# Fitting a nanobody to a RelE/ParE family toxin

A tryptophan on a beta strand marks one end of this binding site, which stretches across two helices bearing both hydrophobic and acidic side chains. The target is a type II toxin-antitoxin system RelE/ParE family toxin from Micrococcales, and the binder is a nanobody. All structures and binding effects here are computed, not measured.

Target sequence: MTFAWREHDEAHEELRAAVHWYEDKREGWGDSIADAVESAVDSILDPSISWGFYRGRRRTPQVYSRSVAGFPFDIIYLLIDGEVYIVAYAHERRHPGYWEHRVKG

Starting nanobody: EVQLVESGGGVVQPGGSLRLSCAASGFFFFIRAMYWYRQAAGIERELIASISSDGSTDYADSVKGRFTISRDNSENTMYLQMNSLRAEDTGLYYCVKGKRSKVANFLNNDVDHWGQGTLVTVSS

In silico complex, binder last:
């Protein structure tokens, strides 16, 4: 059983920017980060894999993170009504919590 | 999972037009190159049009000037506008997902998922 999922528009633009940035550094690197992000999303959607709290903290609503293998990004997401909601593709050097305005309805 | 659903096929007279659509889900559509292939009876699948993530396009000589590939990344949809249709355009048209953001030539098998196809028949 896999969860349905969606993403915040600002997260979508973060991914677009990251893909373009890596491709500008070297041909094919944009594809590599895209592959890594899709793999990370697949693991988030797999109900047999346990989730990790964002920065190890309990919160309301609870925020989760999943690292993107081989790249300095974490996927920041929520679980809302049985749905995965991706709020950020956060570069590790960004200010922690810069995405928090995306969580409020 | 990856799903590619073609629509818009049908029967049309020579000189006519059709617009094919491909609804995509299960991957980040805006990142991947996308392709239209076609297959006439008894013939290998033929790459007829390609579109990179950045919108760059390429066409087989047999369709240049008559077919236009496009994508709408906000709707996760690819299109093929087919004008001035000919009998030799008859075939099953497949929506195909690329492994990469840019179109690579056929030599390295850069595609990984195929739709079920939509039939186009051009009959006089």
């Amino acid at each position: 059983m896999t969860f349905a999922w969606r993403e915040h528009d600002e997260a979508h633009e973060e991914l677009r920017a990251a893909v373009h940035w890596y491709e500008d550094k070297r041909e094919g690197w944009g594809d590599s980060i895209a592959d890594a992000v899709e793999s990370a999303v697949d693991s988030i959607l797999d109900p047999s894999i346990s989730w990790g709290f964002y920065r190890g903290r309990r919160r309301t609503p609870q925020v989760y993170s999943r690292s993107v293998a081989g790249f300095p990004f974490d996927i920041i997401y929520l679980l809302i009504d049985g749905e995965v909601y991706i709020v950020a593709y956060a570069h590790e050097r960004r200010h922690p919590g810069y995405w928090e305005h995306r969580v409020k309805g | 999972e990856v799903q590619l659903v073609e629509s818009g096929g049908g029967v049309v007279q020579p000189g006519g037009s059709l617009r094919l659509s491909c609804a995509a889900s299960g991957f980040f559509f805006f990142i991947r190159a996308m392709y239209w292939y076609r297959q006439a009876a008894g013939i290998e699948r033929e790459l007829i049009a390609s579109i990179s993530s950045d919108g760059s396009t390429d066409y087989a000589d047999s369709v240049k000037g008559r077919f236009t590939i496009s994508r709408d990344n906000s709707e996760n949809t690819m299109y093929l506008q087919m004008n001035s249709l000919r009998a030799e355009d008859t075939g099953l048209y497949y929506c195909v997902k690329g492994k990469r953001s840019k179109v690579a030539n056929f030599l390295n098998n850069d595609v990984d998922h195929w739709g079920q196809g939509t039939l186009v028949t051009v009959s006089s």

Residues are numbered sequentially along each chain, not by an antibody scheme. In the starting model, the binder's CDR1 loop lays F28, F30 and I31 around target L15, while CDR3 reaches target E23 and D31. Each design is built on and compared with the current lead, initially this nanobody.

## Design 1: R32D and R100Q

Is this binder improved by R32D and R100Q?

Result: It appears not; predicted binding worsens sharply. Binder R32 forms salt bridges with target D35 and E38, while R100 only grazes target D31. The variant has no reliable pose, but an aspartate facing two carboxylates would probably be repelled.

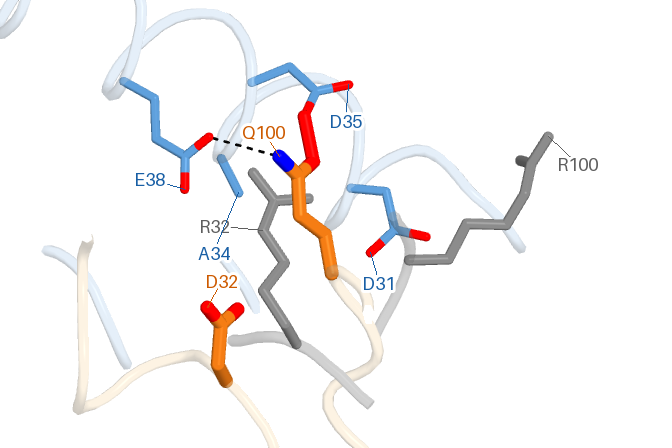
R32D and R100Q near target D31, D35 and E38, with old side chains gray, new ones orange and target residues blue. Each close-up shows one of several predicted models, with close polar atoms joined by dashes; the text goes by what most predictions agree on, which may be fewer bonds.

## Design 2: F28L and R32K

Good or bad for binding: F28L with R32K?

Result: Very bad, by prediction. Binder F28 nestles against target W5, L15, V37, E38, V41 and Y89. Leucine stays hydrophobic and lysine stays positive, yet the variant cannot be placed with confidence. Shape may matter at either position.

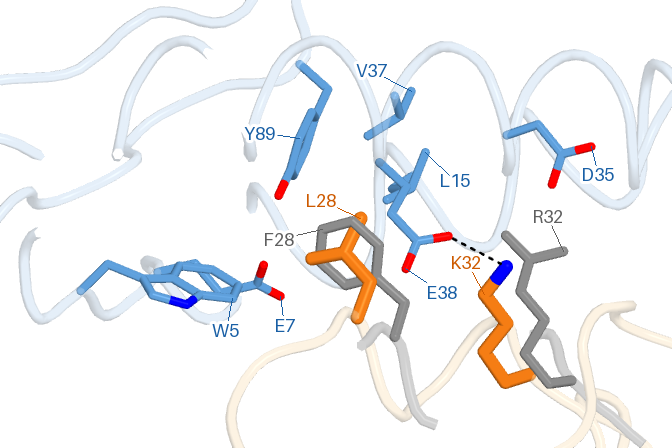
F28L and R32K beside target W5, L15, D35 and E38.

## Design 3: F28R and R32S

Frankly, are F28R and R32S bad news for binding?

Result: Yes, predicted binding suffers greatly. No dependable pose emerges. Arginine would bring charge into F28's largely hydrophobic surroundings, and serine cannot replace the salt bridges to target D35 and E38.

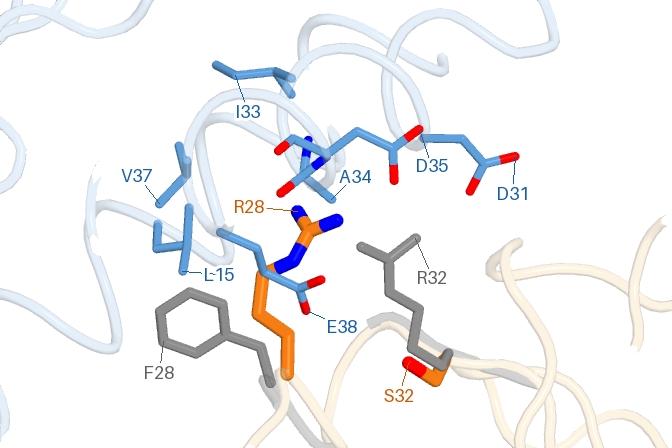
F28R and R32S, overlaid on the earlier pose, near target L15, D35, V37 and E38.

## Design 4: F30I and S101N

Which way does binding move with F30I and S101N?

Result: Downward; modelled binding deteriorates. Binder F30 rests on target H12, L15 and R16, and S101 hydrogen-bonds to target D31 through both backbone and side chain. The new geometry is uncertain, so either set of contacts could be disturbed.

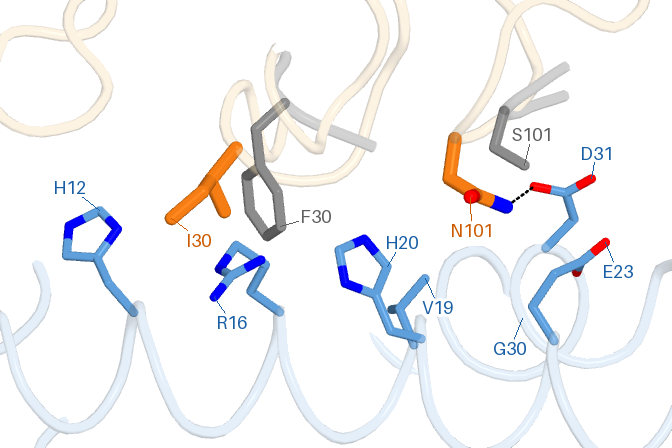
F30I and S101N with target H12, R16 and D31.

## Design 5: F27Y, F30M and K102R

Do F27Y, F30M and K102R improve the binder?

Result: Apparently not; computed binding weakens. In the current lead, F27 brushes target E38, F30 lies against the helix carrying target H12, and K102 pairs with target E23. Without a trustworthy pose for the variant, the contacts cannot explain the decline.

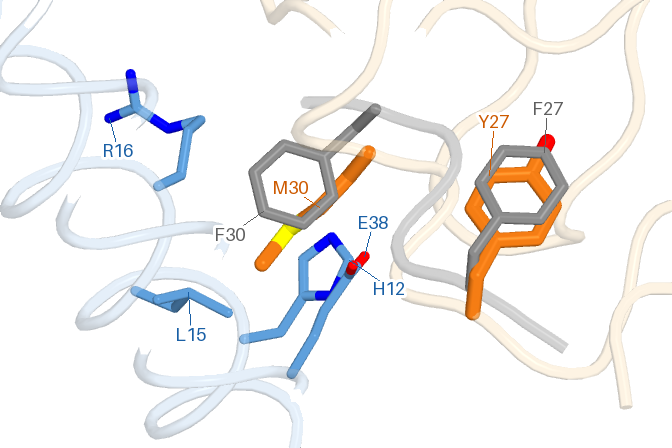
F30M and F27Y near target H12, L15, R16 and E38.

## Design 6: F30Y and K102R

Are F30Y and K102R good or bad for binding?

Result: Good, with a large predicted gain. Binder Y30 keeps the ring's contacts with target H12, L15 and R16 and adds a hydrogen bond to target E7. Binder R102 trades lysine's salt bridge to target E23 for one to D24, while lying against E23 and hydrogen-bonding to H20. Binder R100 also gains a salt bridge to target E27.

Both substitutions preserve the old chemistry while offering more polar contacts, which may explain their joint effect. This becomes the current lead.

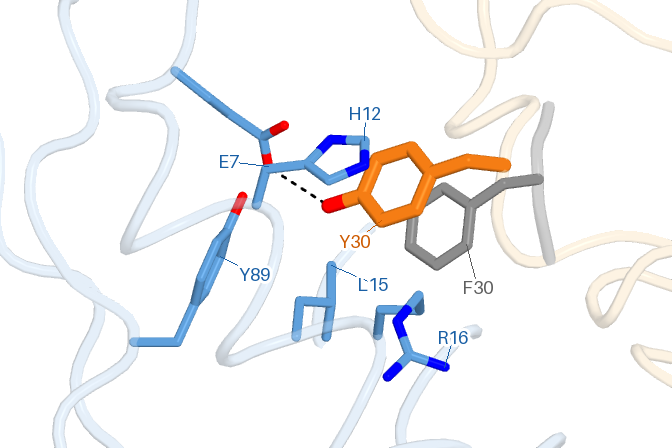
F30Y among target E7, H12, L15 and R16.

## Design 7: F28Y and Y30F

Plainly put, do F28Y and Y30F spell trouble?

Result: Yes, predicted binding falls steeply. The pair effectively moves a hydroxyl between rings, leaving no convincing pose. Binder position 30 loses the group that can bond to target E7, and position 28 gains one that may fit poorly near target W5 and L15.

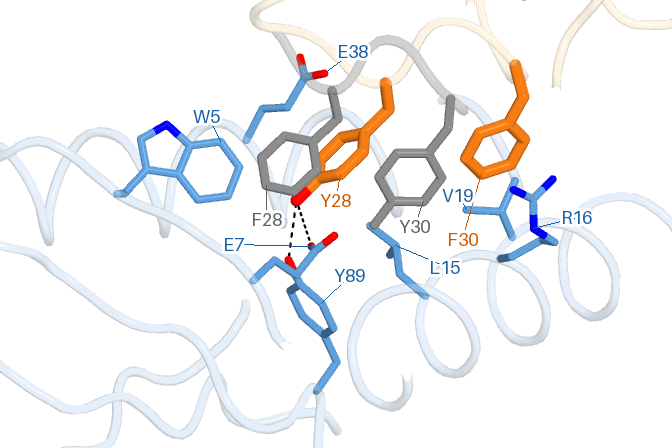
F28Y and Y30F beside target W5, E7, L15 and Y89.

## Design 8: F28I, S53Q and A104R

In which direction do F28I, S53Q and A104R shift binding?

Result: Upward; predicted binding improves. Binder I28 still touches target W5, L15 and E38 and keeps its backbone hydrogen bond to E38, though it gives up V37 and V41. In CDR2, Q53 reaches the backbone of target R16, where serine only skimmed H20.

Binder A104 hardly met target E27, but R104 lies against it and adds a salt bridge to target E23 and a hydrogen bond to that residue's backbone. Positive charge plausibly suits this acidic patch, although no substitution is tested alone. All three carry forward.

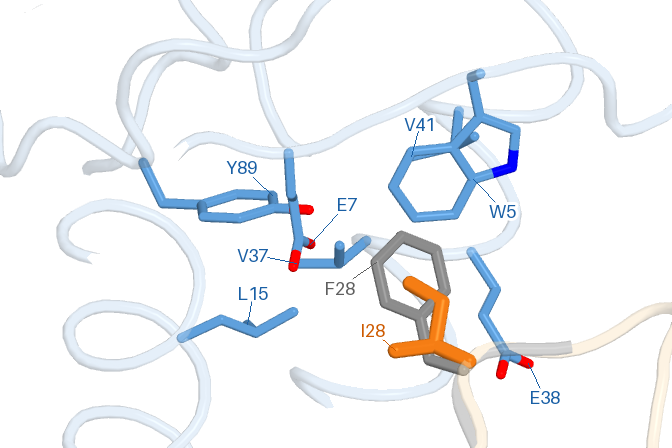
F28I among target W5, L15, V37, E38 and V41.

## Design 9: S101P and N105S

Is the current lead improved by S101P and N105S?

Result: It appears not; modelled binding is much weaker. Binder P101 touches target V19 and E23 but loses both hydrogen bonds to D31, and neighbouring R102 stops packing against target E23. Proline has no backbone NH to donate, a likely cause. Binder position 105 makes no lasting contact either way.

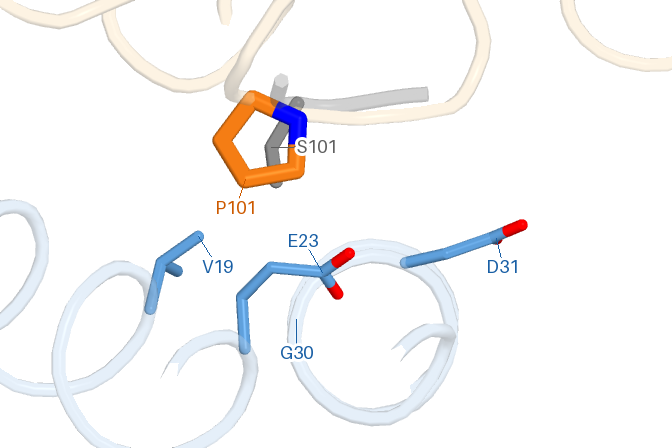
S101P with target V19, E23, G30 and D31.

## Design 10: I31L, R100Q and R104N

Good or bad: I31L, R100Q and R104N together?

Result: Bad; predicted binding drops. Binder L31 touches target V19, L15 and A34 just as isoleucine does, but the two neutral amides forfeit the arginines' salt bridges to target E27 and E23. Binder I28 also loses target L15, and Q53 its bond to target R16. The lost charge is a reasonable suspect.

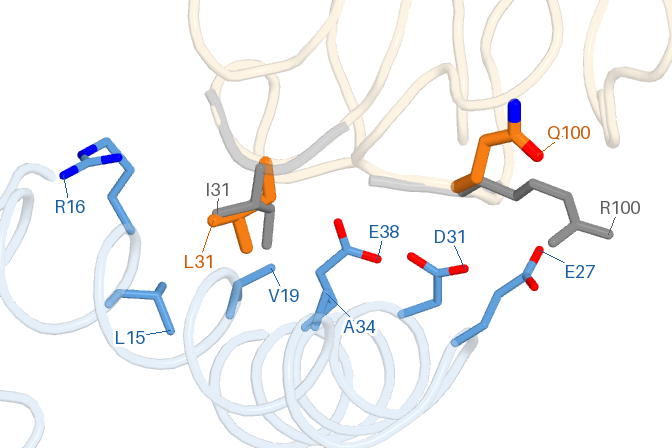
I31L and R100Q near target L15, V19, E27, D31 and A34.

## Design 11: I28K and I31V

Honestly, are I28K and I31V bad news?

Result: Yes, computed binding suffers badly. Both binder isoleucines cover the hydrophobic patch around target L15. The variant finds no secure pose; lysine would presumably bury a charge, and valine may fill less of the space by target V19 and A34.

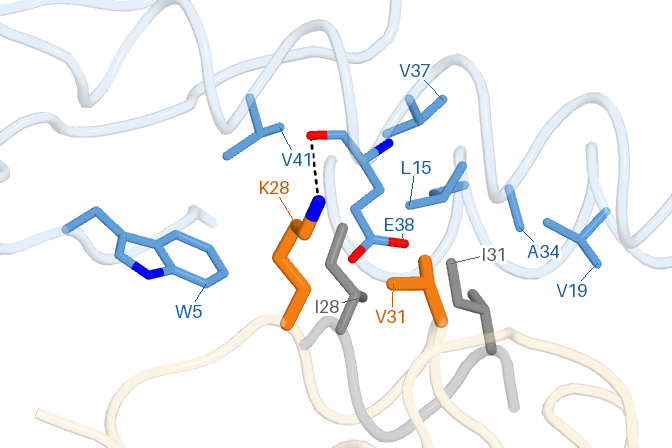
I28K and I31V beside target W5, L15, V19 and A34.

## Design 12: Y30K and R104S

Which way do Y30K and R104S take binding?

Result: Far downward, by prediction. The pose is unresolved, but lysine lacks the ring that sits on target H12, L15 and R16, and serine cannot form a salt bridge with target E23. Both loops probably lose grip.

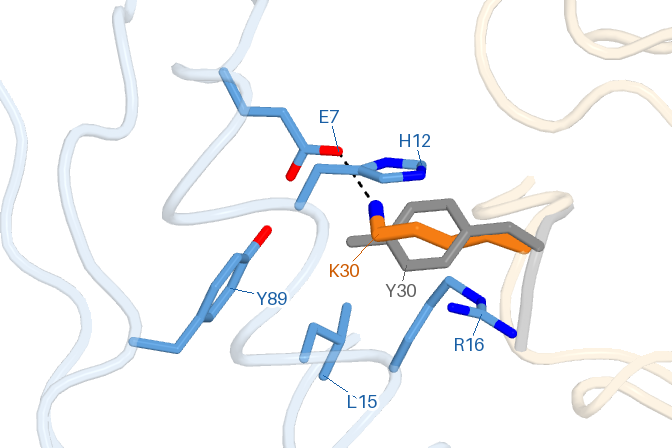
Y30K among target E7, H12, L15 and R16.

## Design 13: Q53S and S101L

Do Q53S and S101L make a better binder?

Result: It appears so; predicted binding rises. Binder L101 gives up serine's side-chain hydrogen bond but keeps the backbone one to target D31, and now packs against target V19, H20, E23 and G30. Unlike proline, leucine seems to add surface without sacrificing that anchor.

Binder R104 gains salt bridges to target E27 and D31 while losing its bond to the E23 backbone. Restoring binder S53 removes the bond to target R16, suggesting it is dispensable. Both substitutions enter the current lead.

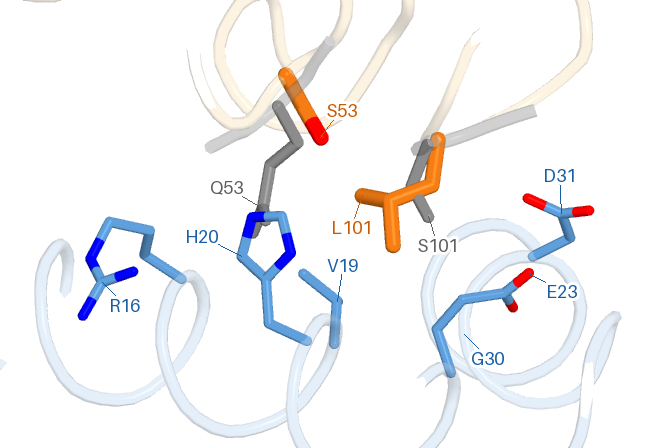
S101L and Q53S with target R16, V19, H20, E23 and D31.

## Design 14: G26I, R100N and R102Y

Is combining G26I, R100N and R102Y good or bad?

Result: Bad, with a large predicted loss. Binder R100 now pairs with target D31; asparagine keeps the contact without the salt bridge. Binder Y102 still hydrogen-bonds to target H20 but loses the bridge to D24, and L101 shifts from target H20 and E23 toward D31. Binder I26 adds only glancing contact with target W5 and D42. Touching the acidic patch seems a poor substitute for matching its charge.

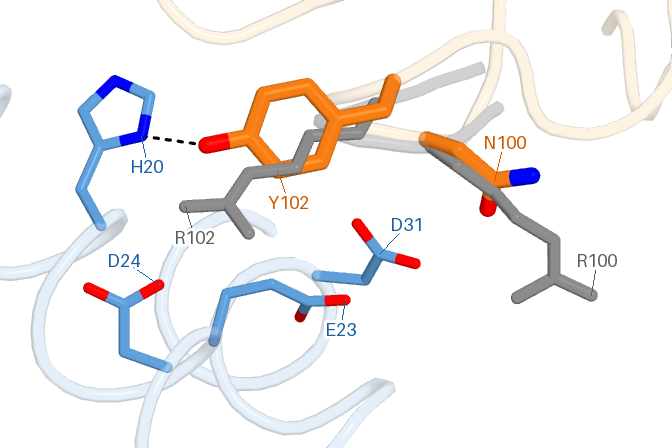
R102Y and R100N near target H20, E23, D24 and D31.

## Design 15: Y30T and R100Y

Simply put, do Y30T and R100Y hurt?

Result: Yes, modelled binding suffers heavily. Binder T30 retains target H12 and R16 but is apparently too short for E7 and L15. Binder Y100 touches target D31 with no salt bridge, and R104 loses its bridge to target E23. New contacts elsewhere, including binder D54 with target H20, evidently do not compensate.

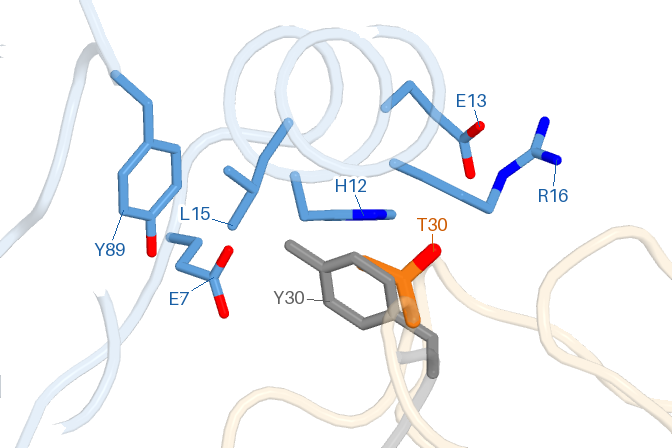
Y30T beside target E7, H12, L15 and R16.

## Design 16: R32M and R102K

Where does binding go with R32M and R102K?

Result: Downward; predicted binding deteriorates sharply. Binder M32 touches target E38 but loses the salt bridges to D35 and E38. Binder K102 keeps only its contact with target E23, losing H20 and D24. This hints that arginine's reach and branched tip matter alongside its charge.

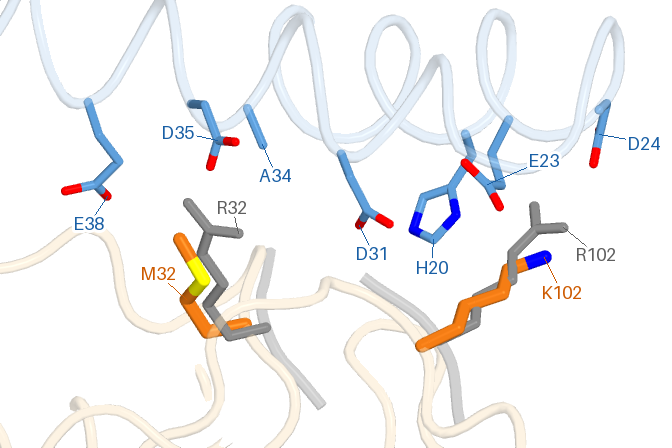
R102K and R32M with target H20, E23, D24, D35 and E38.

## The overall lead

Design 13 ranks highest, with predicted binding far better than the start and a confidently modelled interface. It carries F28I, F30Y, S101L, K102R and A104R.

Final nanobody: EVQLVESGGGVVQPGGSLRLSCAASGFIFYIRAMYWYRQAAGIERELIASISSDGSTDYADSVKGRFTISRDNSENTMYLQMNSLRAEDTGLYYCVKGKRLRVRNFLNNDVDHWGQGTLVTVSS

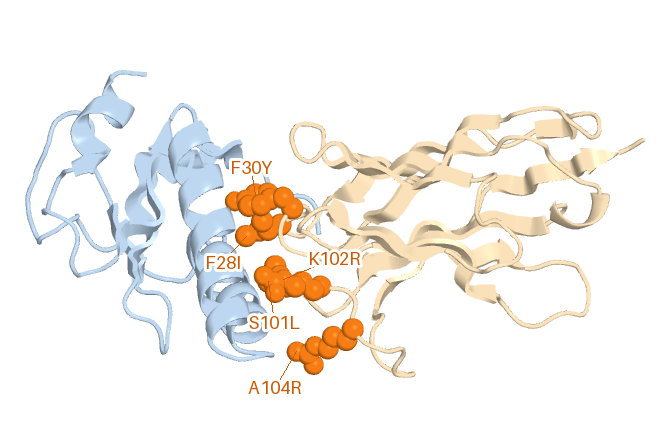
The final complex, with the target pale blue, the binder pale orange and side chains that differ from the start as orange spheres.

## What this target wants

In CDR1, the predictions favor hydrophobic side chains at binder positions 28 and 31, with isoleucines covering target W5, L15, V19 and A34. Position 30 favors tyrosine, which combines ring packing with a hydrogen bond to target E7. Position 32 favors arginine, bridging target D35 and E38.

In CDR3, they favor leucine at 101, packing by target V19 with its backbone bonded to D31. Around it, arginines at 100, 102 and 104 match target E23, D24, E27 and D31.

The predictions argue against charge at binder position 28, non-aromatic residues at 30, proline at 101, and replacing the interface arginines. Because every design changes several residues, each of these preferences remains an inference.